User: My target is a YlxR family protein from Tepidiforma, and my binder is an antibody Fv. What site does it cover?

Target: MRLVRAPDGHVRIDPTGRAAGRGAYLHPYRECWEKALRGGTIKHALKVTPAVDDLEALRAFGLALPAKEGDCV

Starting binder: VH: EVQLQQSGAELVKPGASVKLSCTASGFTITNTFMHWVKQRPEQGLEWIGRIFPSVGDTRYDPKFQGKATITADTSSNSAYLQVSSLTSEDTAVYYCARNNTSIGVASYWGQGTSVTVSS VL: DIQMTQTTSSLSASLGDRVTISCRASQDVSTYLNWYQQKPDGTVKLLIYYASKLQSGVPSRFSGSGSGTDYSLTISNLEQEDVATYFCQQNYGEPLTFGGGTKLEIK

Expert: The site includes a helical face bearing A57, A60, F61 and A64, along with I13, P15, R30 and the loop from P66 to E69. Target residues carry no prefix, while H: and L: mark the binder's heavy and light chains, each numbered sequentially. None of these binders has been made or tested, so all structures and outcomes are predictions.

User: Could H:V55A with L:Y32S give the binder a tighter hold?

Expert: Yes, a much tighter predicted hold. The smaller H:A55 still rests against I13 and P15. L:Y32 lies against R30 and A67, whereas L:S32 hydrogen-bonds to R30, and H:D57 also gains contact with P15. A small polar group may suit the arginine better than a bulky ring, though neither swap is isolated. This becomes the running best.

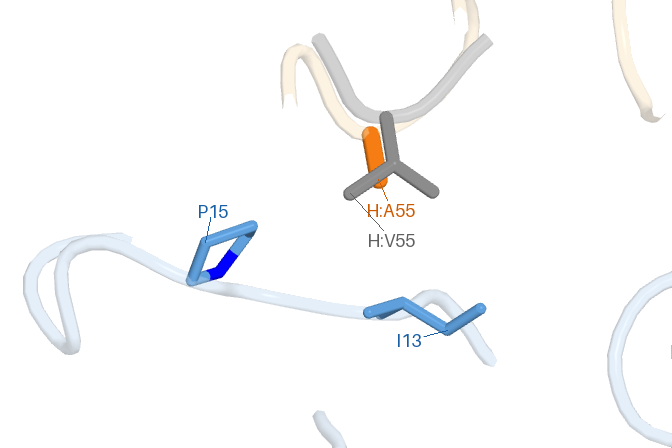
H:V55A beside I13 and P15, with the old side chain gray, the new one orange and target residues blue. The close-ups each come from a single predicted structure, whose polar contacts are dashed; the text follows the consensus of the predictions, so the two can differ.

User: Does combining H:D57F, H:T101V and H:S102E do anything to binding?

Expert: Yes, it strengthens predicted binding. H:F57 keeps the aspartate's contacts with P15 and F61 and adds M1, and these nonpolar neighbours plausibly prefer a ring to a charge. H:V101 meets A60 as the threonine does, while position H:102 still only grazes L63. All three swaps carry forward.

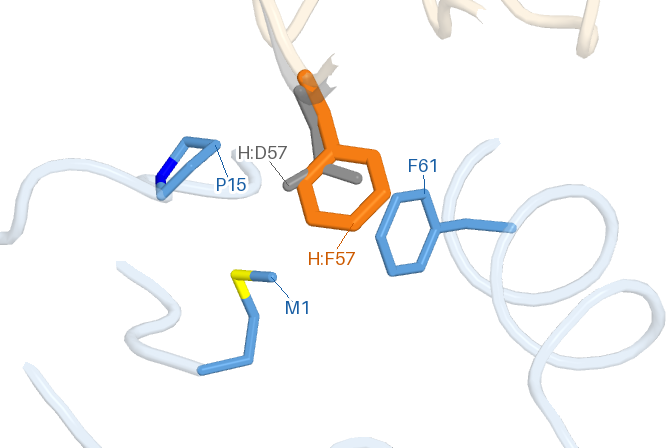
H:D57F with target residues M1, P15 and F61.

User: What is the consequence of H:I103G with L:G93L?

Expert: Decline, and a large one in the prediction. Beforehand, H:I103 just brushes L63 and L:G93 just brushes P66. The mutant cannot be placed reliably, so it has no new contacts to interpret. Adding one glycine and removing another may alter the loop shapes. The running best stands.

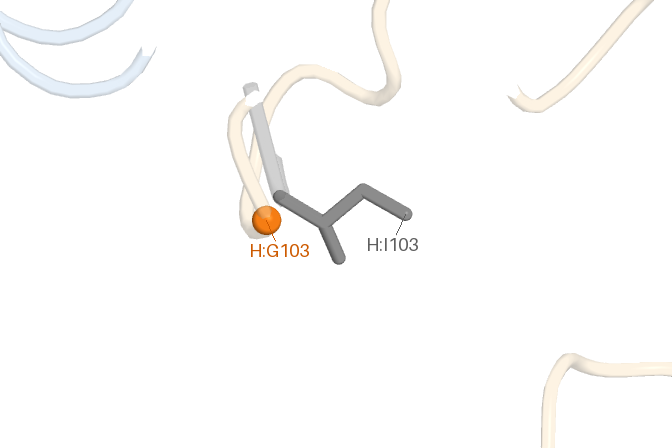
H:I103G, with no target residue near enough to draw.

User: In the model, do H:F57Y, H:N99Y and L:S32Q tighten or loosen the complex?

Expert: They loosen the modelled complex greatly and are dropped. In the running best, H:F57 meets M1, P15 and F61, H:N99 skims A64, and L:S32 bonds to R30. Every swap adds bulk, so crowding is possible, but no dependable structure shows it.

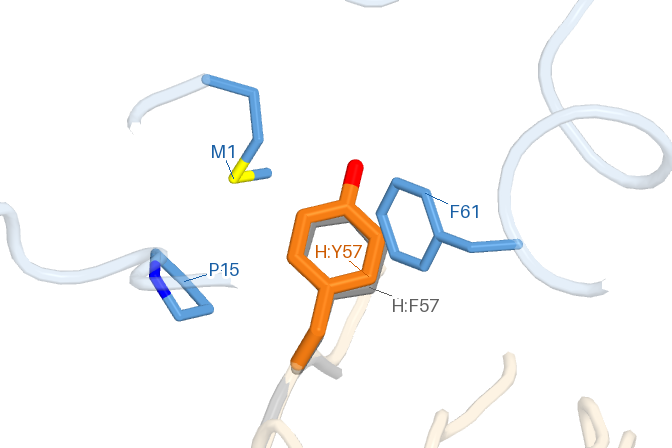
H:F57Y alongside M1, P15 and F61.

User: Would H:A55L, L:S32T and L:Y92N make it bind differently from the running best?

Expert: Yes, it is expected to bind more weakly. H:L55 keeps I13 but trades P15 for F61, and L:T32 preserves the R30 hydrogen bond. L:Y92 lies against A67 and K68 and pairs backbone to backbone with A67, whereas L:N92 offers only a hydrogen bond to that backbone.

H:F52 gains A57, but H:R50 loses its bond to the A64 backbone, L:N91 its bond to R30, and L:E94 its contact with P66. These scattered losses suggest a shifted fit. Nothing is kept.

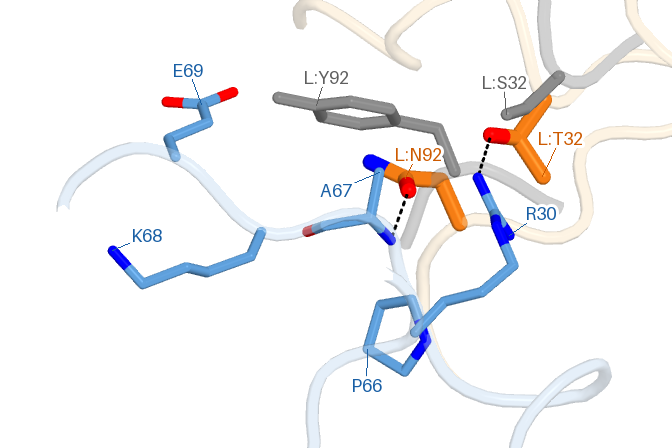
L:Y92N and L:S32T with R30 and the loop from P66 to E69.

User: Could H:G104V with L:N91T tighten the hold?

Expert: No, the predicted hold is far looser, and both are discarded. H:G104 ordinarily sits at the fringe of L63 and A64, and L:N91 bonds to R30 through its backbone. Branched side chains might distort these loops, but the mutant's placement is too uncertain to say.

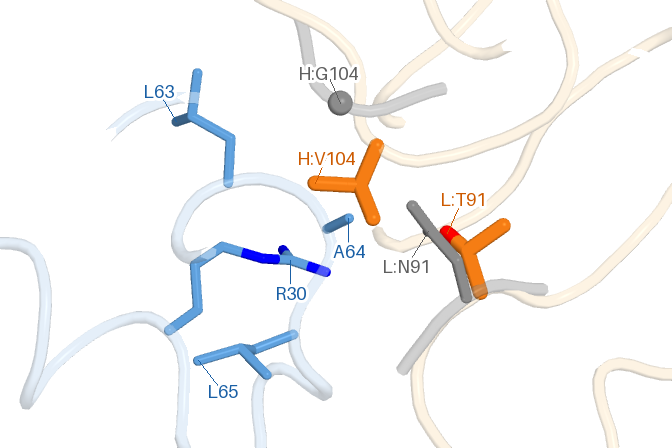
L:N91T and H:G104V laid onto the earlier design's pose, near R30, L63, A64 and L65.

User: Does L:Y50R with L:Y92T affect binding at all?

Expert: Yes, it sharply weakens computed binding. No trustworthy arrangement emerges. L:Y50 hardly reaches R30 and L63, while L:Y92 engages A67 and K68. Losing the latter ring could cost packing, and an arginine near R30 could be repelled. The running best is unchanged.

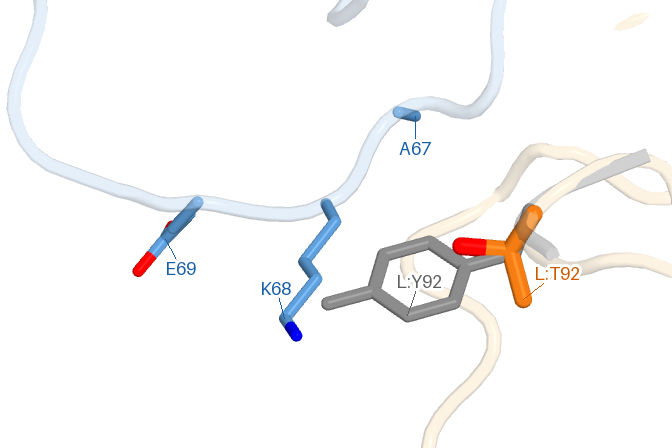
L:Y92T overlaid on the earlier design's pose, beside A67, K68 and E69.

User: What verdict describes the effect of L:Y50E with L:P95S?

Expert: Improvement, as predicted. L:E50 gives up the tyrosine's faint touch on R30 and L63, and position H:95's light-chain namesake, L:95, has no lasting target contact as either proline or serine. The contacts therefore do not explain the gain, although a negative charge in the vicinity of R30 might help. Both swaps join the running best.

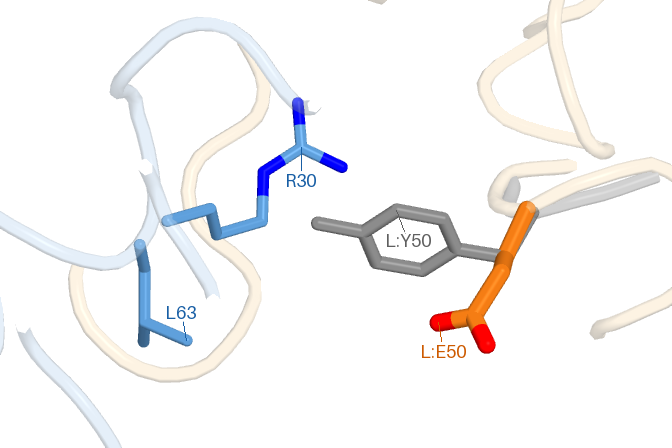
L:Y50E with target residues R30 and L63.

User: Do H:F52H and H:I103K tighten or loosen the modelled complex?

Expert: They loosen it considerably in the model. H:F52 covers A60 and F61, but histidine retains only F61, and H:K103 loses the marginal L63 contact. A smaller, more polar ring probably matches this nonpolar face less well, though the lysine may contribute. Neither is retained.

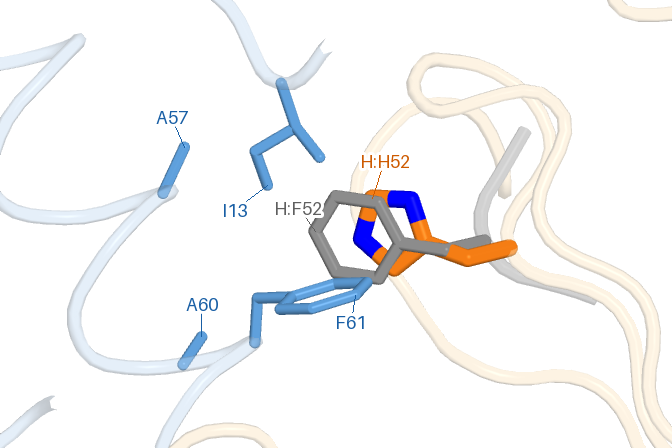
H:F52H among I13, A57, A60 and F61.

User: Would a mutant with H:F52I and H:F57L bind any differently?

Expert: Yes, far more weakly, by prediction. H:I52 keeps F61 but loses A60, and H:L57 keeps P15 but loses M1 and F61. Also gone are the contacts of H:N31 with A57 and H:A55 with I13, and the H:R50 bond to A64. Hydrophobicity alone seems insufficient without the reach of the rings, and both phenylalanines stay.

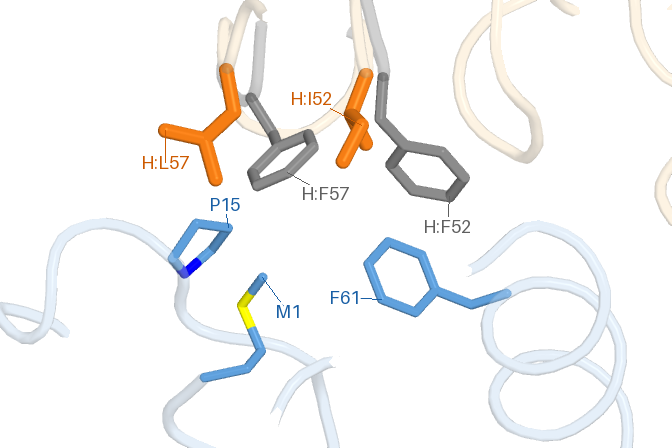
H:F57L and H:F52I near M1, P15 and F61, with the old binder laid onto the new pose.

User: Could H:N31E with L:S32G give a firmer grip?

Expert: No, the computed grip is much looser. H:E31 leaves A57 and merely grazes A60, while L:G32 lacks the hydroxyl to bond with R30. H:F52 gains I13 and A57, and L:E50 forms a salt bridge with R30. Those gains apparently cannot offset the losses, which include the H:R50 and L:N91 hydrogen bonds and the H:V101 contact with A60. The mutant is set aside.

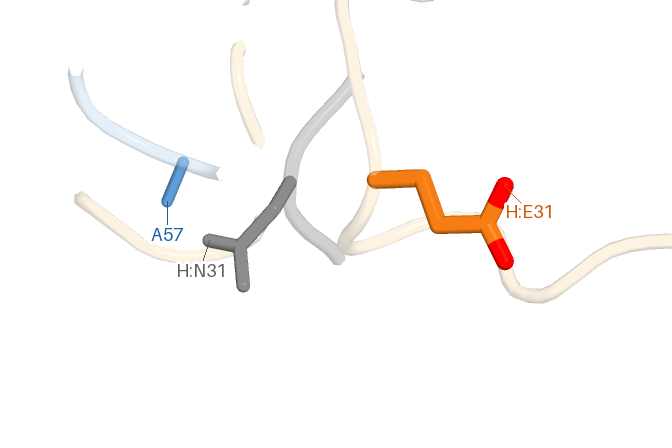
H:N31E next to target residue A57.

User: Do H:F33L, H:I103N and H:G104S do anything to binding?

Expert: Yes, they weaken predicted binding greatly and are not kept. They remove the H:F33 ring from F61 and A64 and alter two loop residues at the edge of L63. Lost packing or a changed loop could be responsible, but there is no reliable pose to distinguish them.

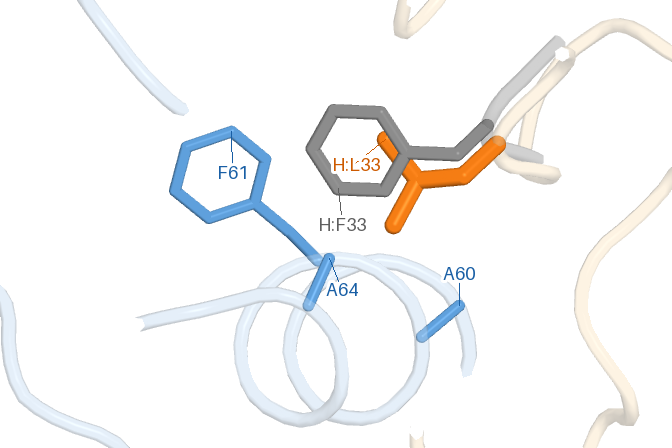
H:F33L beside A60, F61 and A64.

User: How would you sum up H:N31Y with H:F33V?

Expert: Decline, predicted to be steep. H:Y31 still meets A57, but H:V33 holds only A64 and loses F61. H:F52 shifts from A60 to I13 and A57, and L:Y92 loses K68. Valine may be too short to replace the ring, although its effect is not isolated. The running best remains.

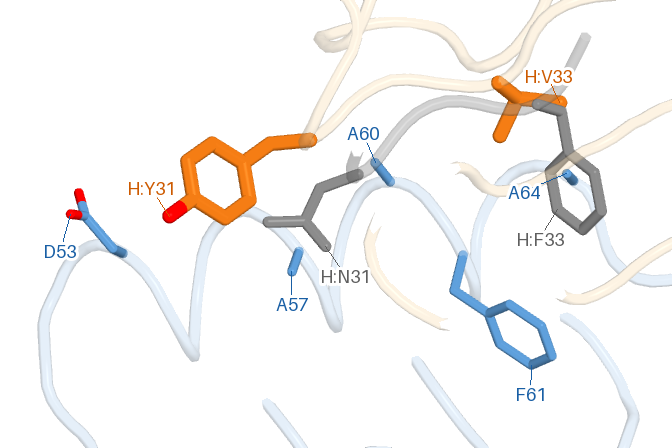
H:F33V and H:N31Y with D53, A57, A60, F61 and A64.

User: Does H:N31Y with L:Y92Q tighten or loosen the complex?

Expert: It loosens the modelled complex markedly. H:Y31 again keeps A57. L:Q92 still touches A67 but loses the backbone pairing and the K68 contact. That loss is a plausible cause, yet H:N31Y is shared with the previous mutant and could hurt both. Neither swap carries forward.

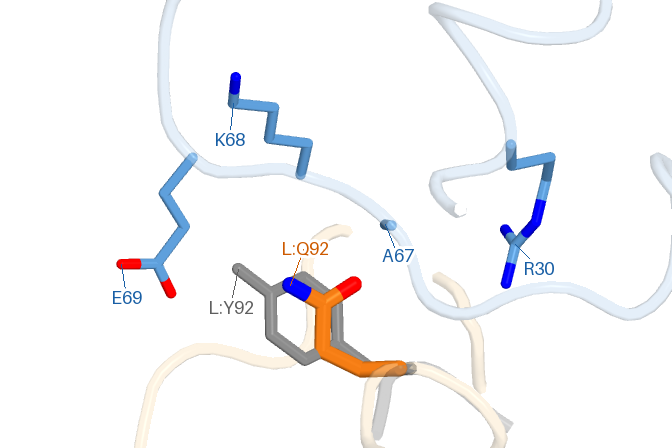
L:Y92Q near R30, A67, K68 and E69.

User: Would H:R50Y with H:F57L bind differently from the running best?

Expert: Yes, weaker binding is expected. H:Y50 scarcely reaches A64, whose backbone the arginine hydrogen-bonds to. H:L57 keeps P15 and F61 but loses M1, and H:F52 loses A60. Both the missing bond and the reduced packing may matter, and the pair is dropped.

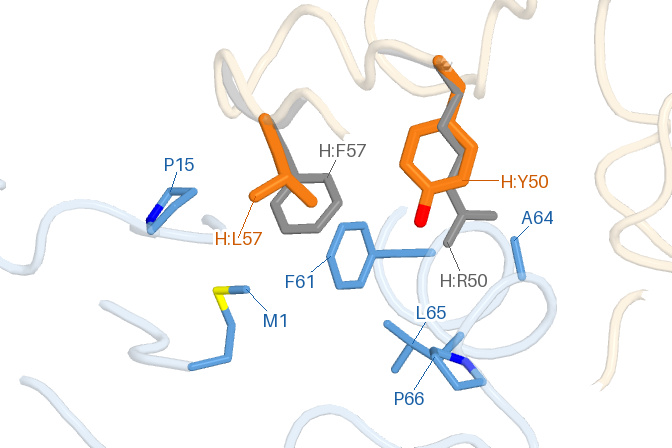
H:F57L and H:R50Y with M1, P15, F61, A64, L65 and P66.

User: Could H:F33Y with H:I103K give a tighter hold?

Expert: No, the predicted hold is much looser. H:Y33 keeps F61 and A64 and adds a hydrogen bond to the F61 backbone, H:R50 gains packing against A64, and H:K103 still brushes L63. These contacts do not account for the decline. Burying a hydroxyl or introducing the lysine's charge may carry a cost, and neither swap is kept.

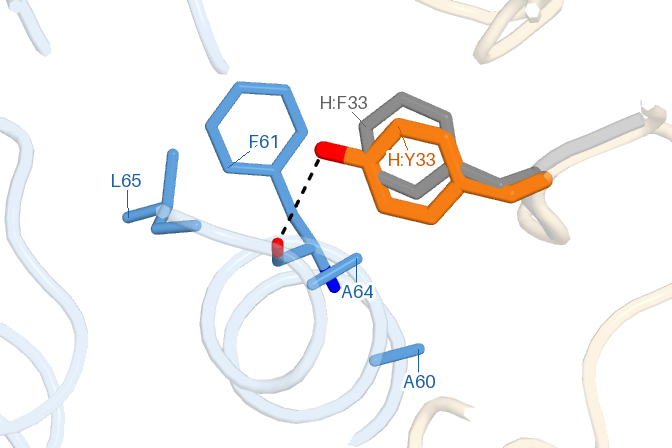
H:F33Y beside A60, F61, A64 and L65.

User: Which design comes out best overall?

Expert: The one carrying H:V55A, H:D57F, H:T101V, H:S102E, L:Y32S, L:Y50E and L:P95S. It is predicted to bind far better than the start, with a confidently modelled interface.

Final binder: VH: EVQLQQSGAELVKPGASVKLSCTASGFTITNTFMHWVKQRPEQGLEWIGRIFPSAGFTRYDPKFQGKATITADTSSNSAYLQVSSLTSEDTAVYYCARNNVEIGVASYWGQGTSVTVSS VL: DIQMTQTTSSLSASLGDRVTISCRASQDVSTSLNWYQQKPDGTVKLLIYEASKLQSGVPSRFSGSGSGTDYSLTISNLEQEDVATYFCQQNYGESLTFGGGTKLEIK

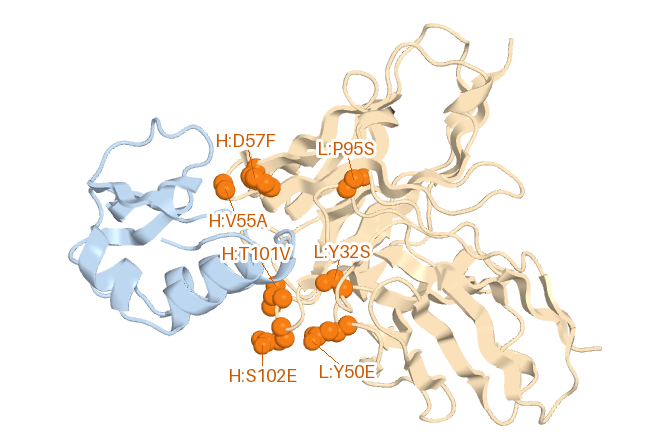
The final complex, with the target pale blue, the binder pale orange and side chains that differ from the start as orange spheres.

User: What does this target want from a binder?

Expert: The predictions favor phenylalanines at H:33, H:52 and H:57, which surround F61 and extend to A64, A60, M1 and P15. Smaller residues border them: H:A55 on I13 and P15, H:V101 on A60, and H:N31 on A57. For polar contacts, they favor the long H:R50 reaching the A64 backbone, with the small hydroxyl-bearing L:S32 and the L:N91 backbone engaging R30. The aromatic L:Y92 lies along A67 and K68, and L:E94 meets P66.

They disfavor shrinking those rings or making the phenylalanines more polar. Every mutant replacing H:I103 or H:G104 also fares badly, despite their slight contact with the target, and an added salt bridge or hydrogen bond does not guarantee a gain. Since each mutant combines swaps, these preferences for individual positions remain inferences.